# Designing a nanobody against a carrier domain protein

Our target is a carrier domain-containing protein from Actinomycetes, or possibly one domain of it.

Target sequence: MSPAELEEILTRVVHPDDPHRRVLLPDEQLDTPLDDLDVDSLSRAEMVAVLGDTYRIDISDEQAAALDTPRAVLEFVSAHATPGGPWA

Starting nanobody, numbered sequentially along the chain: QLQLVESGGGLVQAGGSLRLSCTASGSAYQMGWFRQGPGKEREFVASIFVKTGITYYVDSVKGRFTISRDNAKNTLYLQMNSLKSEDTAVYYCAASLQLLATEPSHWGKGTRVTVSS

Backbone model:
Amino acid sequence: MSPAELEEILTRVVHPDDPHRRVLLPDEQLDTPLDDLDVDSLSRAEMVAVLGDTYRIDISDEQAAALDTPRAVLEFVSAHATPGGPWA
Amino acid sequence: QLQLVESGGGLVQAGGSLRLSCTASGSAYQMGWFRQGPGKEREFVASIFVKTGITYYVDSVKGRFTISRDNAKNTLYLQMNSLKSEDTAVYYCAASLQLLATEPSHWGKGTRVTVSS
Repeated sequence: MSPAELEEILTRVVHPDDPHRRVLLPDEQLDTPLDDLDVDSLSRAEMVAVLGDTYRIDISDEQAAALDTPRAVLEFVSAHATPGGPWA
Repeated sequence: QLQLVESGGGLVQAGGSLRLSCTASGSAYQMGWFRQGPGKEREFVASIFVKTGITYYVDSVKGRFTISRDNAKNTLYLQMNSLKSEDTAVYYCAASLQLLATEPSHWGKGTRVTVSS
């Protein structure tokens, strides 16, 4: 999963009715808490559902709680989207 | 050159617990554990991303093993609970110096774990 793919998902869940607003994730924003990127709790729950559906991952409540920055999301998807794990 | 030194292996009865340690001489992006049982190929066990703490476990160890890291000590841990005879193996610390690499680039020498019934 790329930063650009995550931007698209976040843009859709945060700004579903505004085609001119986007969520941007330049490198300096990868460690910024999603709360500080205007991703509220509803949008985070929706993001988790989209990630689980798109990548066929069963995301536990504990795992979802750890997805609090863009970097955490990118690393999680990279590890869990591959059958048998990141080093299988 | 990154060096990885494992410790904590030993003999333990089935149902018991053991904690493995791996001290790293430098920085890595991702660290983890592999194991090689008698007559078997080396297999992946668990990994952790150093910065975020994101983890992955193979199904056979989920709920029994916990991977963690002490960043101040540059030390990786594997807490192994409810041990079974099938967990008998040499356990290897592994690391990648590249973000999101598909395989480790550095390996420890291993520490032996024997689970007796």

Every structure and binding outcome here is computed rather than measured.

## Around the target's Trp87 and Leu74

If we change the starting binder by S47P+A95R+P104L, it is predicted to bind far less strongly. The binder's Ser47 and Pro104 originally rest against the target's Trp87, which Ala95 just grazes. Afterward, the binder cannot be placed reliably. Reshaping the space around that tryptophan may be the trouble, but we cannot single out a change. The starting design remains our best so far, the incumbent.

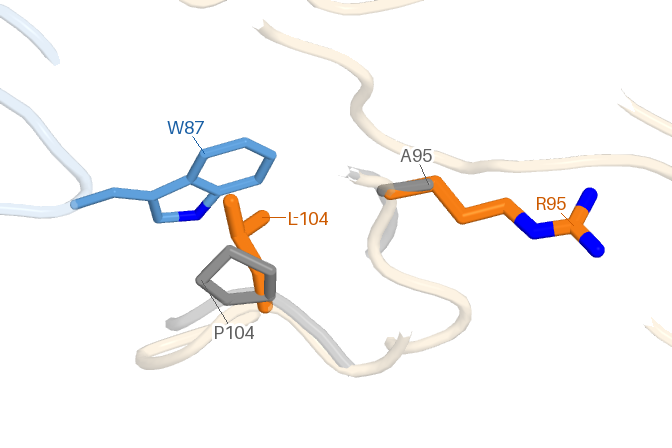
P104L and A95R, laid onto the earlier pose near the target's Trp87, with old side chains gray, new ones orange and target residues blue. Throughout, dashed lines are the polar contacts of just the one model drawn; the text goes by what most predictions agree on, which may be fewer bonds.

The predicted outcome of L97V+L99F+A101G is a more stable complex. The binder's Leu99 only brushes the target's Arg71 and Glu75, whereas Phe99 settles against the target's Leu30 and Leu74. Position 97 makes no lasting contact either way, and Gly101 gives up a backbone hydrogen bond to Trp87. Meanwhile, the binder's Lys51, Ser96 and Leu100 gain packing against the target's Asp31, Trp87 and Leu74, respectively. Covering two leucines with an aromatic ring plausibly helps, although the changes share the credit. We carry all three forward in the new incumbent.

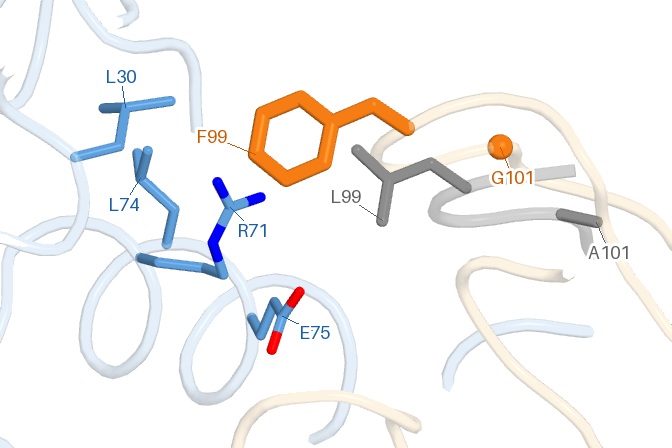
L99F and A101G, with the target's Leu30, Arg71, Leu74 and Glu75.

## Where the target's helix meets its tail

Once Y56Q is made, the modelled interaction weakens. The binder's Tyr56 lies across the target's Ala79, His80, Gly84, Gly85 and Pro86, and hydrogen bonds to the Gly85 backbone. Glutamine bonds to the Ala79 backbone instead and packs only against Ala79 and Gly84. A flexible amide seems a poor substitute for that broad ring.

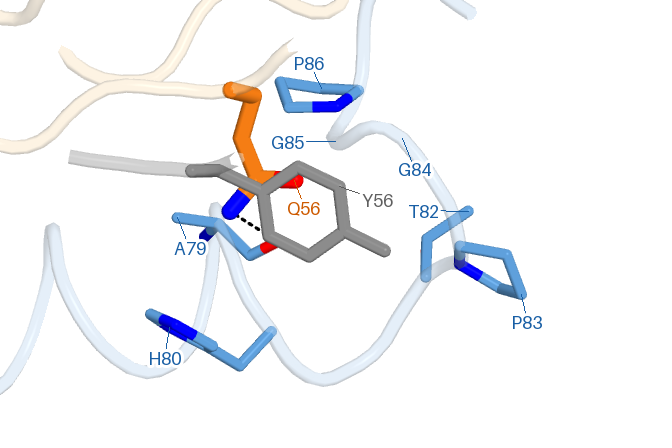
Y56Q, with the target's Ala79, His80 and Thr82 through Pro86.

It is Y56F that we consider next, and predicted binding worsens. The ring keeps most of its packing, but the hydrogen bond to the target's Gly85 and the contact with His80 disappear. Because phenylalanine lacks only the hydroxyl, we can infer that this group matters.

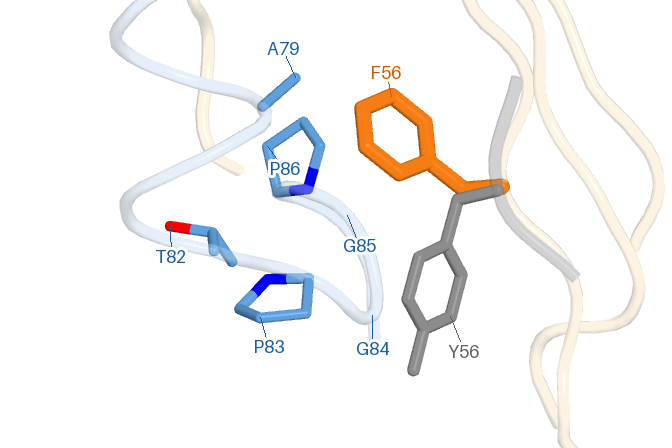
Y56F, with the old binder laid onto the new pose beside the target's Ala79 and Thr82 through Pro86.

## Around the target's Arg71 and Glu75

With L100F, the design likely ranks below the incumbent in predicted binding. The binder's Leu100 sits against the target's Leu74 and Glu75. Phe100 finds no consistent partner, and neighboring Phe99 leaves both target leucines, although the binder's Tyr29 gains a hydrogen bond to Glu75. Both side chains at 100 are hydrophobic, so shape probably makes the difference.

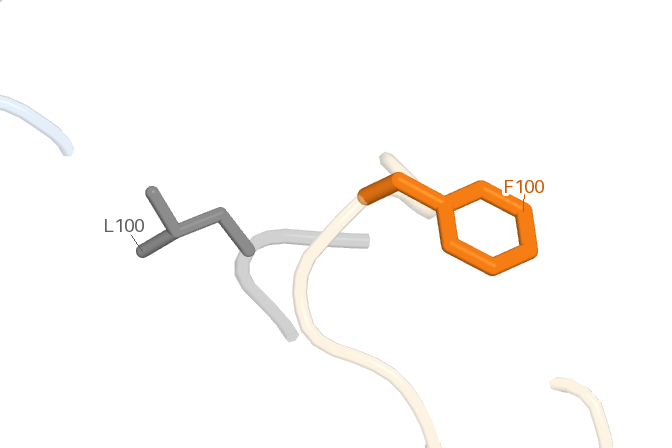
L100F, with the old binder laid onto the new pose.

If we make K51E+T55L+S96R, the binder is expected to bind far more weakly. In the incumbent, Lys51 forms a salt bridge with the target's Asp31, Thr55 skims His80, and Ser96 leans on Trp87. The new design has no dependable pose. Glutamate could repel Asp31, despite the target's positive Arg71 nearby, and arginine could crowd Trp87, but we cannot separate these effects.

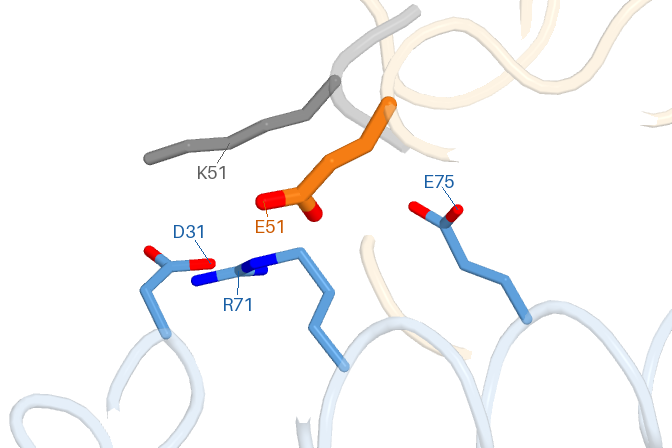
K51E, with the target's Asp31, Arg71 and Glu75.

For Y29F+F49Y+L100F, the computed outcome is a greatly destabilized complex. Beforehand, the binder's Tyr29 grazes the target's Arg71, while Phe49 and Leu100 both meet Glu75. Afterward, the placement is too uncertain to read contacts. L100F already costs something alone, and removing one hydroxyl while adding another may compound that.

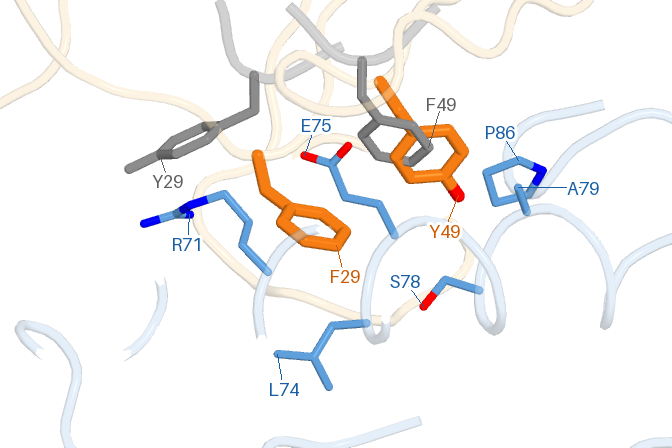
F49Y and Y29F, with the target's Arg71, Leu74, Glu75, Ser78, Ala79 and Pro86.

Once I54F+F99Y+L100H is in place, the predicted interaction is severely undermined. The binder's Ile54 had fitted against the target's Ala72, Glu75 and Phe76, with Phe99 and Leu100 covering Leu74. Now no trustworthy arrangement emerges. Extra bulk against the helix and extra polarity over the leucine patch are both possible causes.

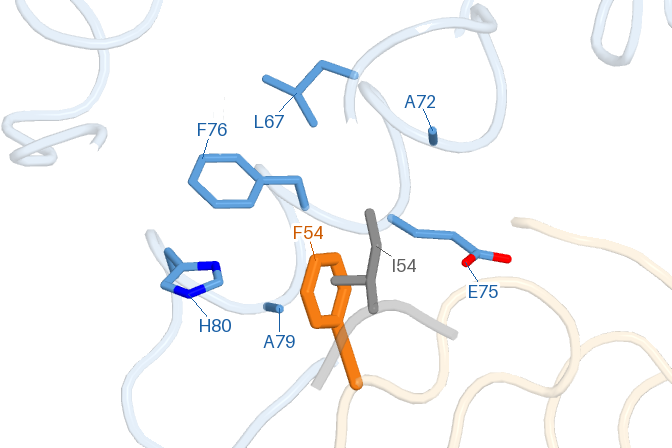
I54F, with the target's Leu67, Ala72, Glu75, Phe76, Ala79 and His80.

## Trp87 and the edges of the interface

Our next change is S96M, and predicted binding worsens sharply. Methionine still lies against the target's Trp87, as serine does, and the binder's Gln30 even gains a hydrogen bond there. Yet the binder's Tyr56 loses its bond to the target's Gly85. The longer side chain may shift the target's tail enough to disturb a contact elsewhere.

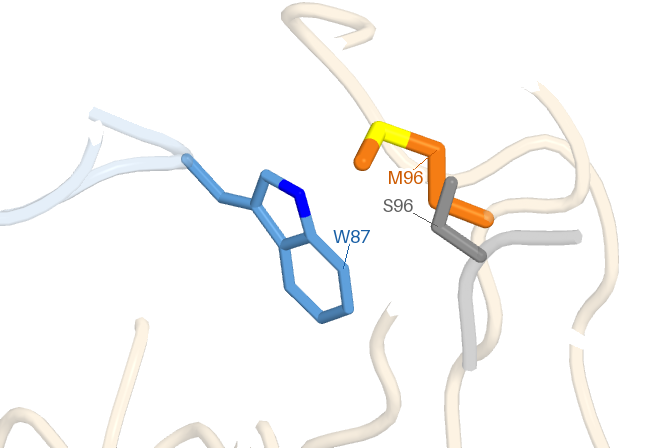
S96M beside the target's Trp87.

With T55Y, the design is predicted to rank above the incumbent as a binder. Thr55 only skims the target's His80, and tyrosine lightly touches both His80 and Glu62. Elsewhere, the binder's Ser47 regains contact with Trp87. These small differences do not clearly explain the gain. We keep T55Y, and this design becomes the incumbent.

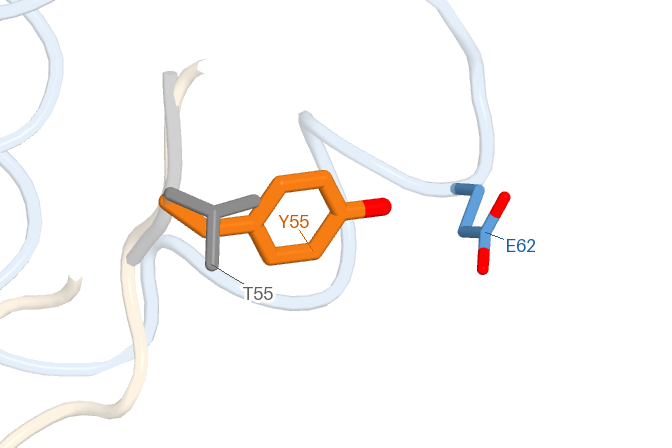
T55Y, with the target's Glu62.

If we now add S96D+F99Y+T102L, we expect weaker binding. Asp96 stays against the target's Trp87, and position 102 remains at the fringe of Pro86 and Trp87. Tyr99 trades the target's leucines for a hydrogen bond to Glu75, while the binder's Leu100 loses Leu74. Placing a charge against tryptophan may be costly, but this design does not isolate it.

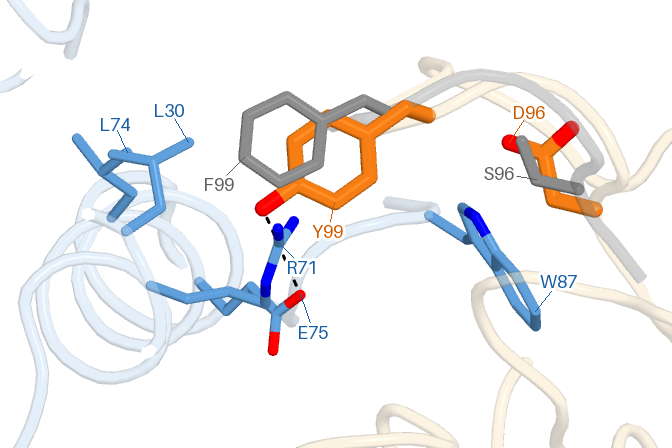
F99Y and S96D, with the target's Leu30, Arg71, Leu74, Glu75 and Trp87.

The modelled outcome of T102D is a complex of about the same stability. Threonine and aspartate both make only glancing contact with the target's Pro86 and Trp87, so the new charge can presumably stay in water. The incumbent stands.

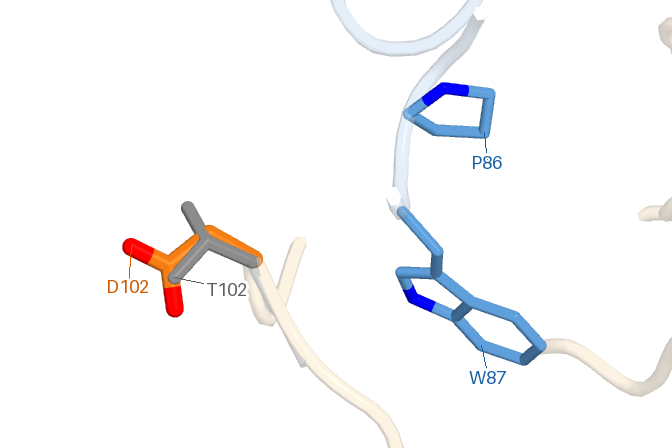
T102D, with the target's Pro86 and Trp87.

## The target's tail and leucine patch

Once we make Y56V, the computed interaction is weaker. Valine retains the target's Ala79 and His80 but loses tyrosine's packing along Gly84 through Pro86, together with the hydrogen bond. It appears too short to span helix and tail.

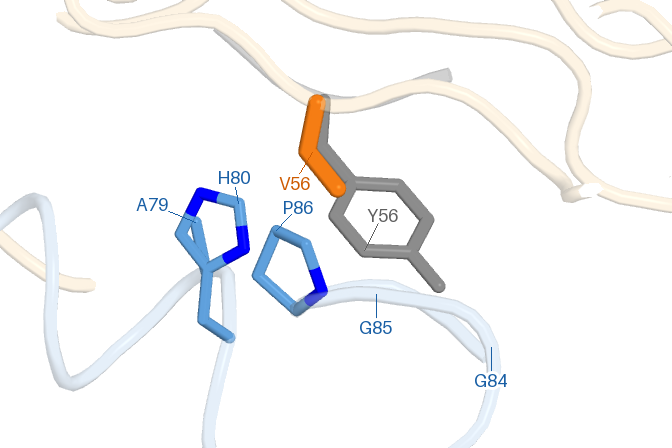
Y56V, with the target's Ala79, His80, Gly84, Gly85 and Pro86.

It is F99Y alone that we look at now, and predicted binding roughly holds. The ring leaves the target's Leu30 and Leu74, and Tyr99 hydrogen bonds to its Arg71 and Glu75. The binder's Gly101 also gains a backbone bond to Trp87. Polar contacts seem to repay the lost packing, which suggests that the earlier triple change suffers from S96D, T102L or the combination. We retain Phe99.

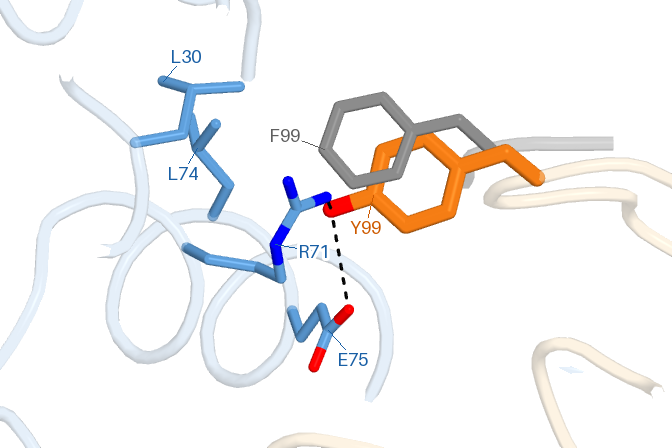
F99Y, with the target's Leu30, Arg71, Leu74 and Glu75.

With G101P, the design likely falls below the incumbent in modelled binding. Neither residue does more than brush the target's Pro86 and Trp87, but the binder's Ser47 and Ser96 both lose Trp87, even as its Gln30 gains a hydrogen bond there. Proline's constrained backbone may alter how the tryptophan is seated.

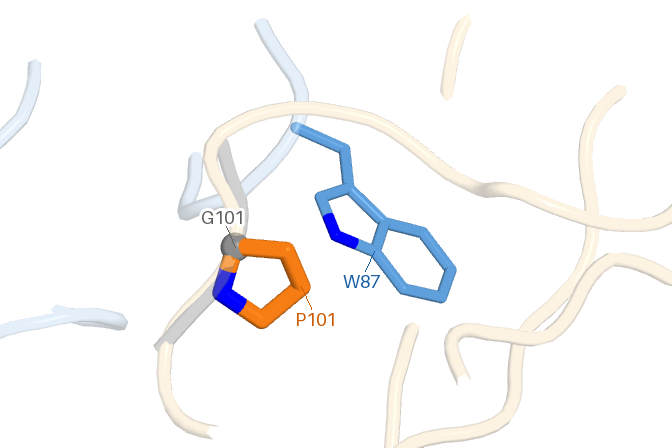
G101P, with the target's Trp87.

If we introduce S47Y+Y56E+G101H, the binder is predicted to hold the target far less strongly. Tyr47 reaches beyond the target's Trp87 to Ala79, Gly85 and Pro86, and His101 adds a backbone hydrogen bond to Trp87. However, Glu56 scarcely meets the surface that tyrosine covered, and the binder's Ser96 loses Trp87. Losing Tyr56 probably contributes, given the single changes we have seen there.

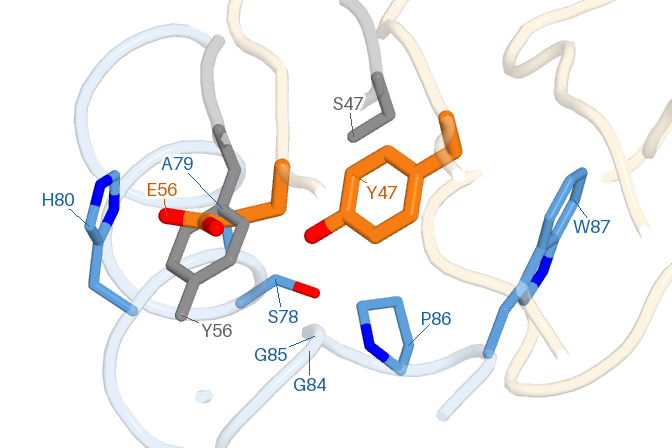
Y56E and S47Y, with the target's Ser78 through His80 and Gly84 through Trp87.

## From the target's Asp31 to Pro86

The predicted outcome of Q30L+K51S+I54F is a much less stable complex. Ser51 cannot keep the salt bridge to the target's Asp31, and Phe54 loses isoleucine's contact with Ala72. The binder's new Leu30 meets the target's Pro86 as well as Trp87, but Tyr56 loses its bond to Gly85. Several losses may be adding up.

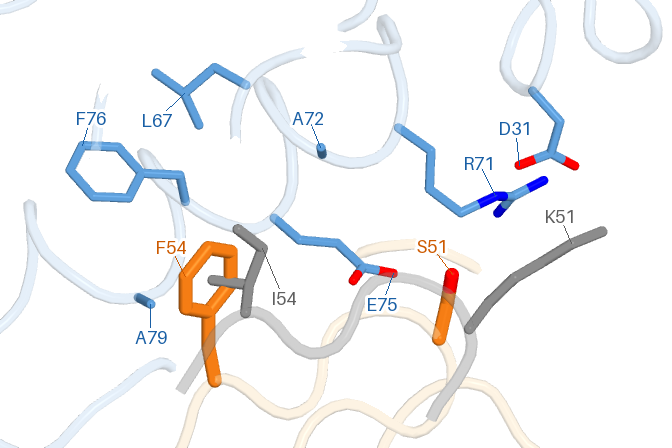
I54F and K51S, with the target's Asp31, Arg71, Ala72, Glu75 and Phe76.

Once Q30L is made alone, the modelled interaction weakens. Leucine again adds the target's Pro86 to glutamine's Trp87 contact. But the binder's Phe44 loses Pro86, Ser47 loses Trp87, and Tyr56 loses its hydrogen bond to Gly85. The added contact seems to unsettle the tail's fit.

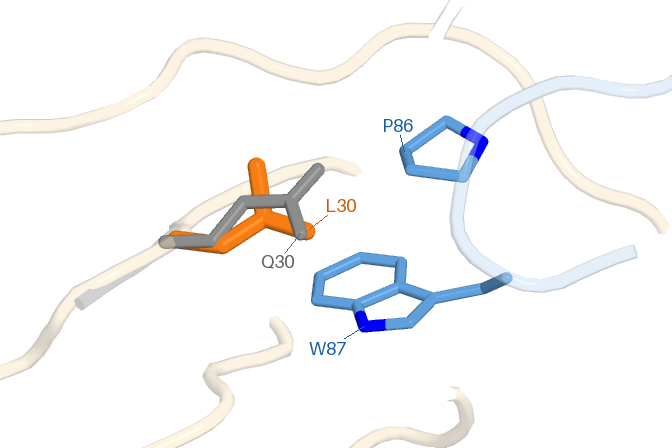
Q30L, with the target's Pro86 and Trp87.

## The whole interface

The best design carries T55Y+L97V+L99F+A101G. It is predicted to bind far better than the starting nanobody, and its interface is modelled with confidence.

Final sequence: QLQLVESGGGLVQAGGSLRLSCTASGSAYQMGWFRQGPGKEREFVASIFVKTGIYYYVDSVKGRFTISRDNAKNTLYLQMNSLKSEDTAVYYCAASVQFLGTEPSHWGKGTRVTVSS

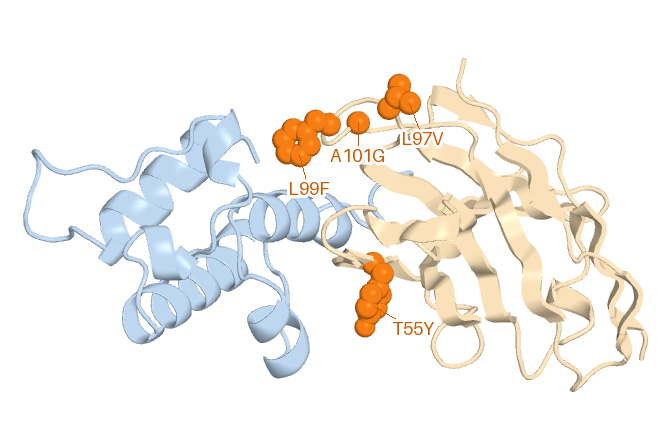
The final complex, with the target pale blue, the binder pale orange and the side chains that differ from the start as orange spheres.

So what does this target want? At its tail, the predictions favor surrounding Trp87 with the binder's Gln30, Phe34, Phe44, Ser47, Ser96 and Pro104. They also favor tyrosine at binder position 56, whose ring spans helix and tail while its hydroxyl appears to anchor Gly85.

Toward the target's helix, they favor keeping the binder's positive Lys51 opposite Asp31, Phe49 and hydrogen-bonding Thr52 at Glu75, and branched hydrophobic residues at 54 and 100. Binder position 99 suits an aromatic ring, either phenylalanine on the target's leucines or tyrosine bonded to Arg71 and Glu75. Tyrosine is favored at 55 for unclear reasons, and 102 tolerates aspartate.

The predictions disfavor replacing the binder's Tyr56, or introducing leucine at 30, methionine at 96, phenylalanine at 100 or proline at 101. Many of these changes gain one contact while disturbing others, so the predictions favor preserving the fit of the whole interface, especially along the target's tail.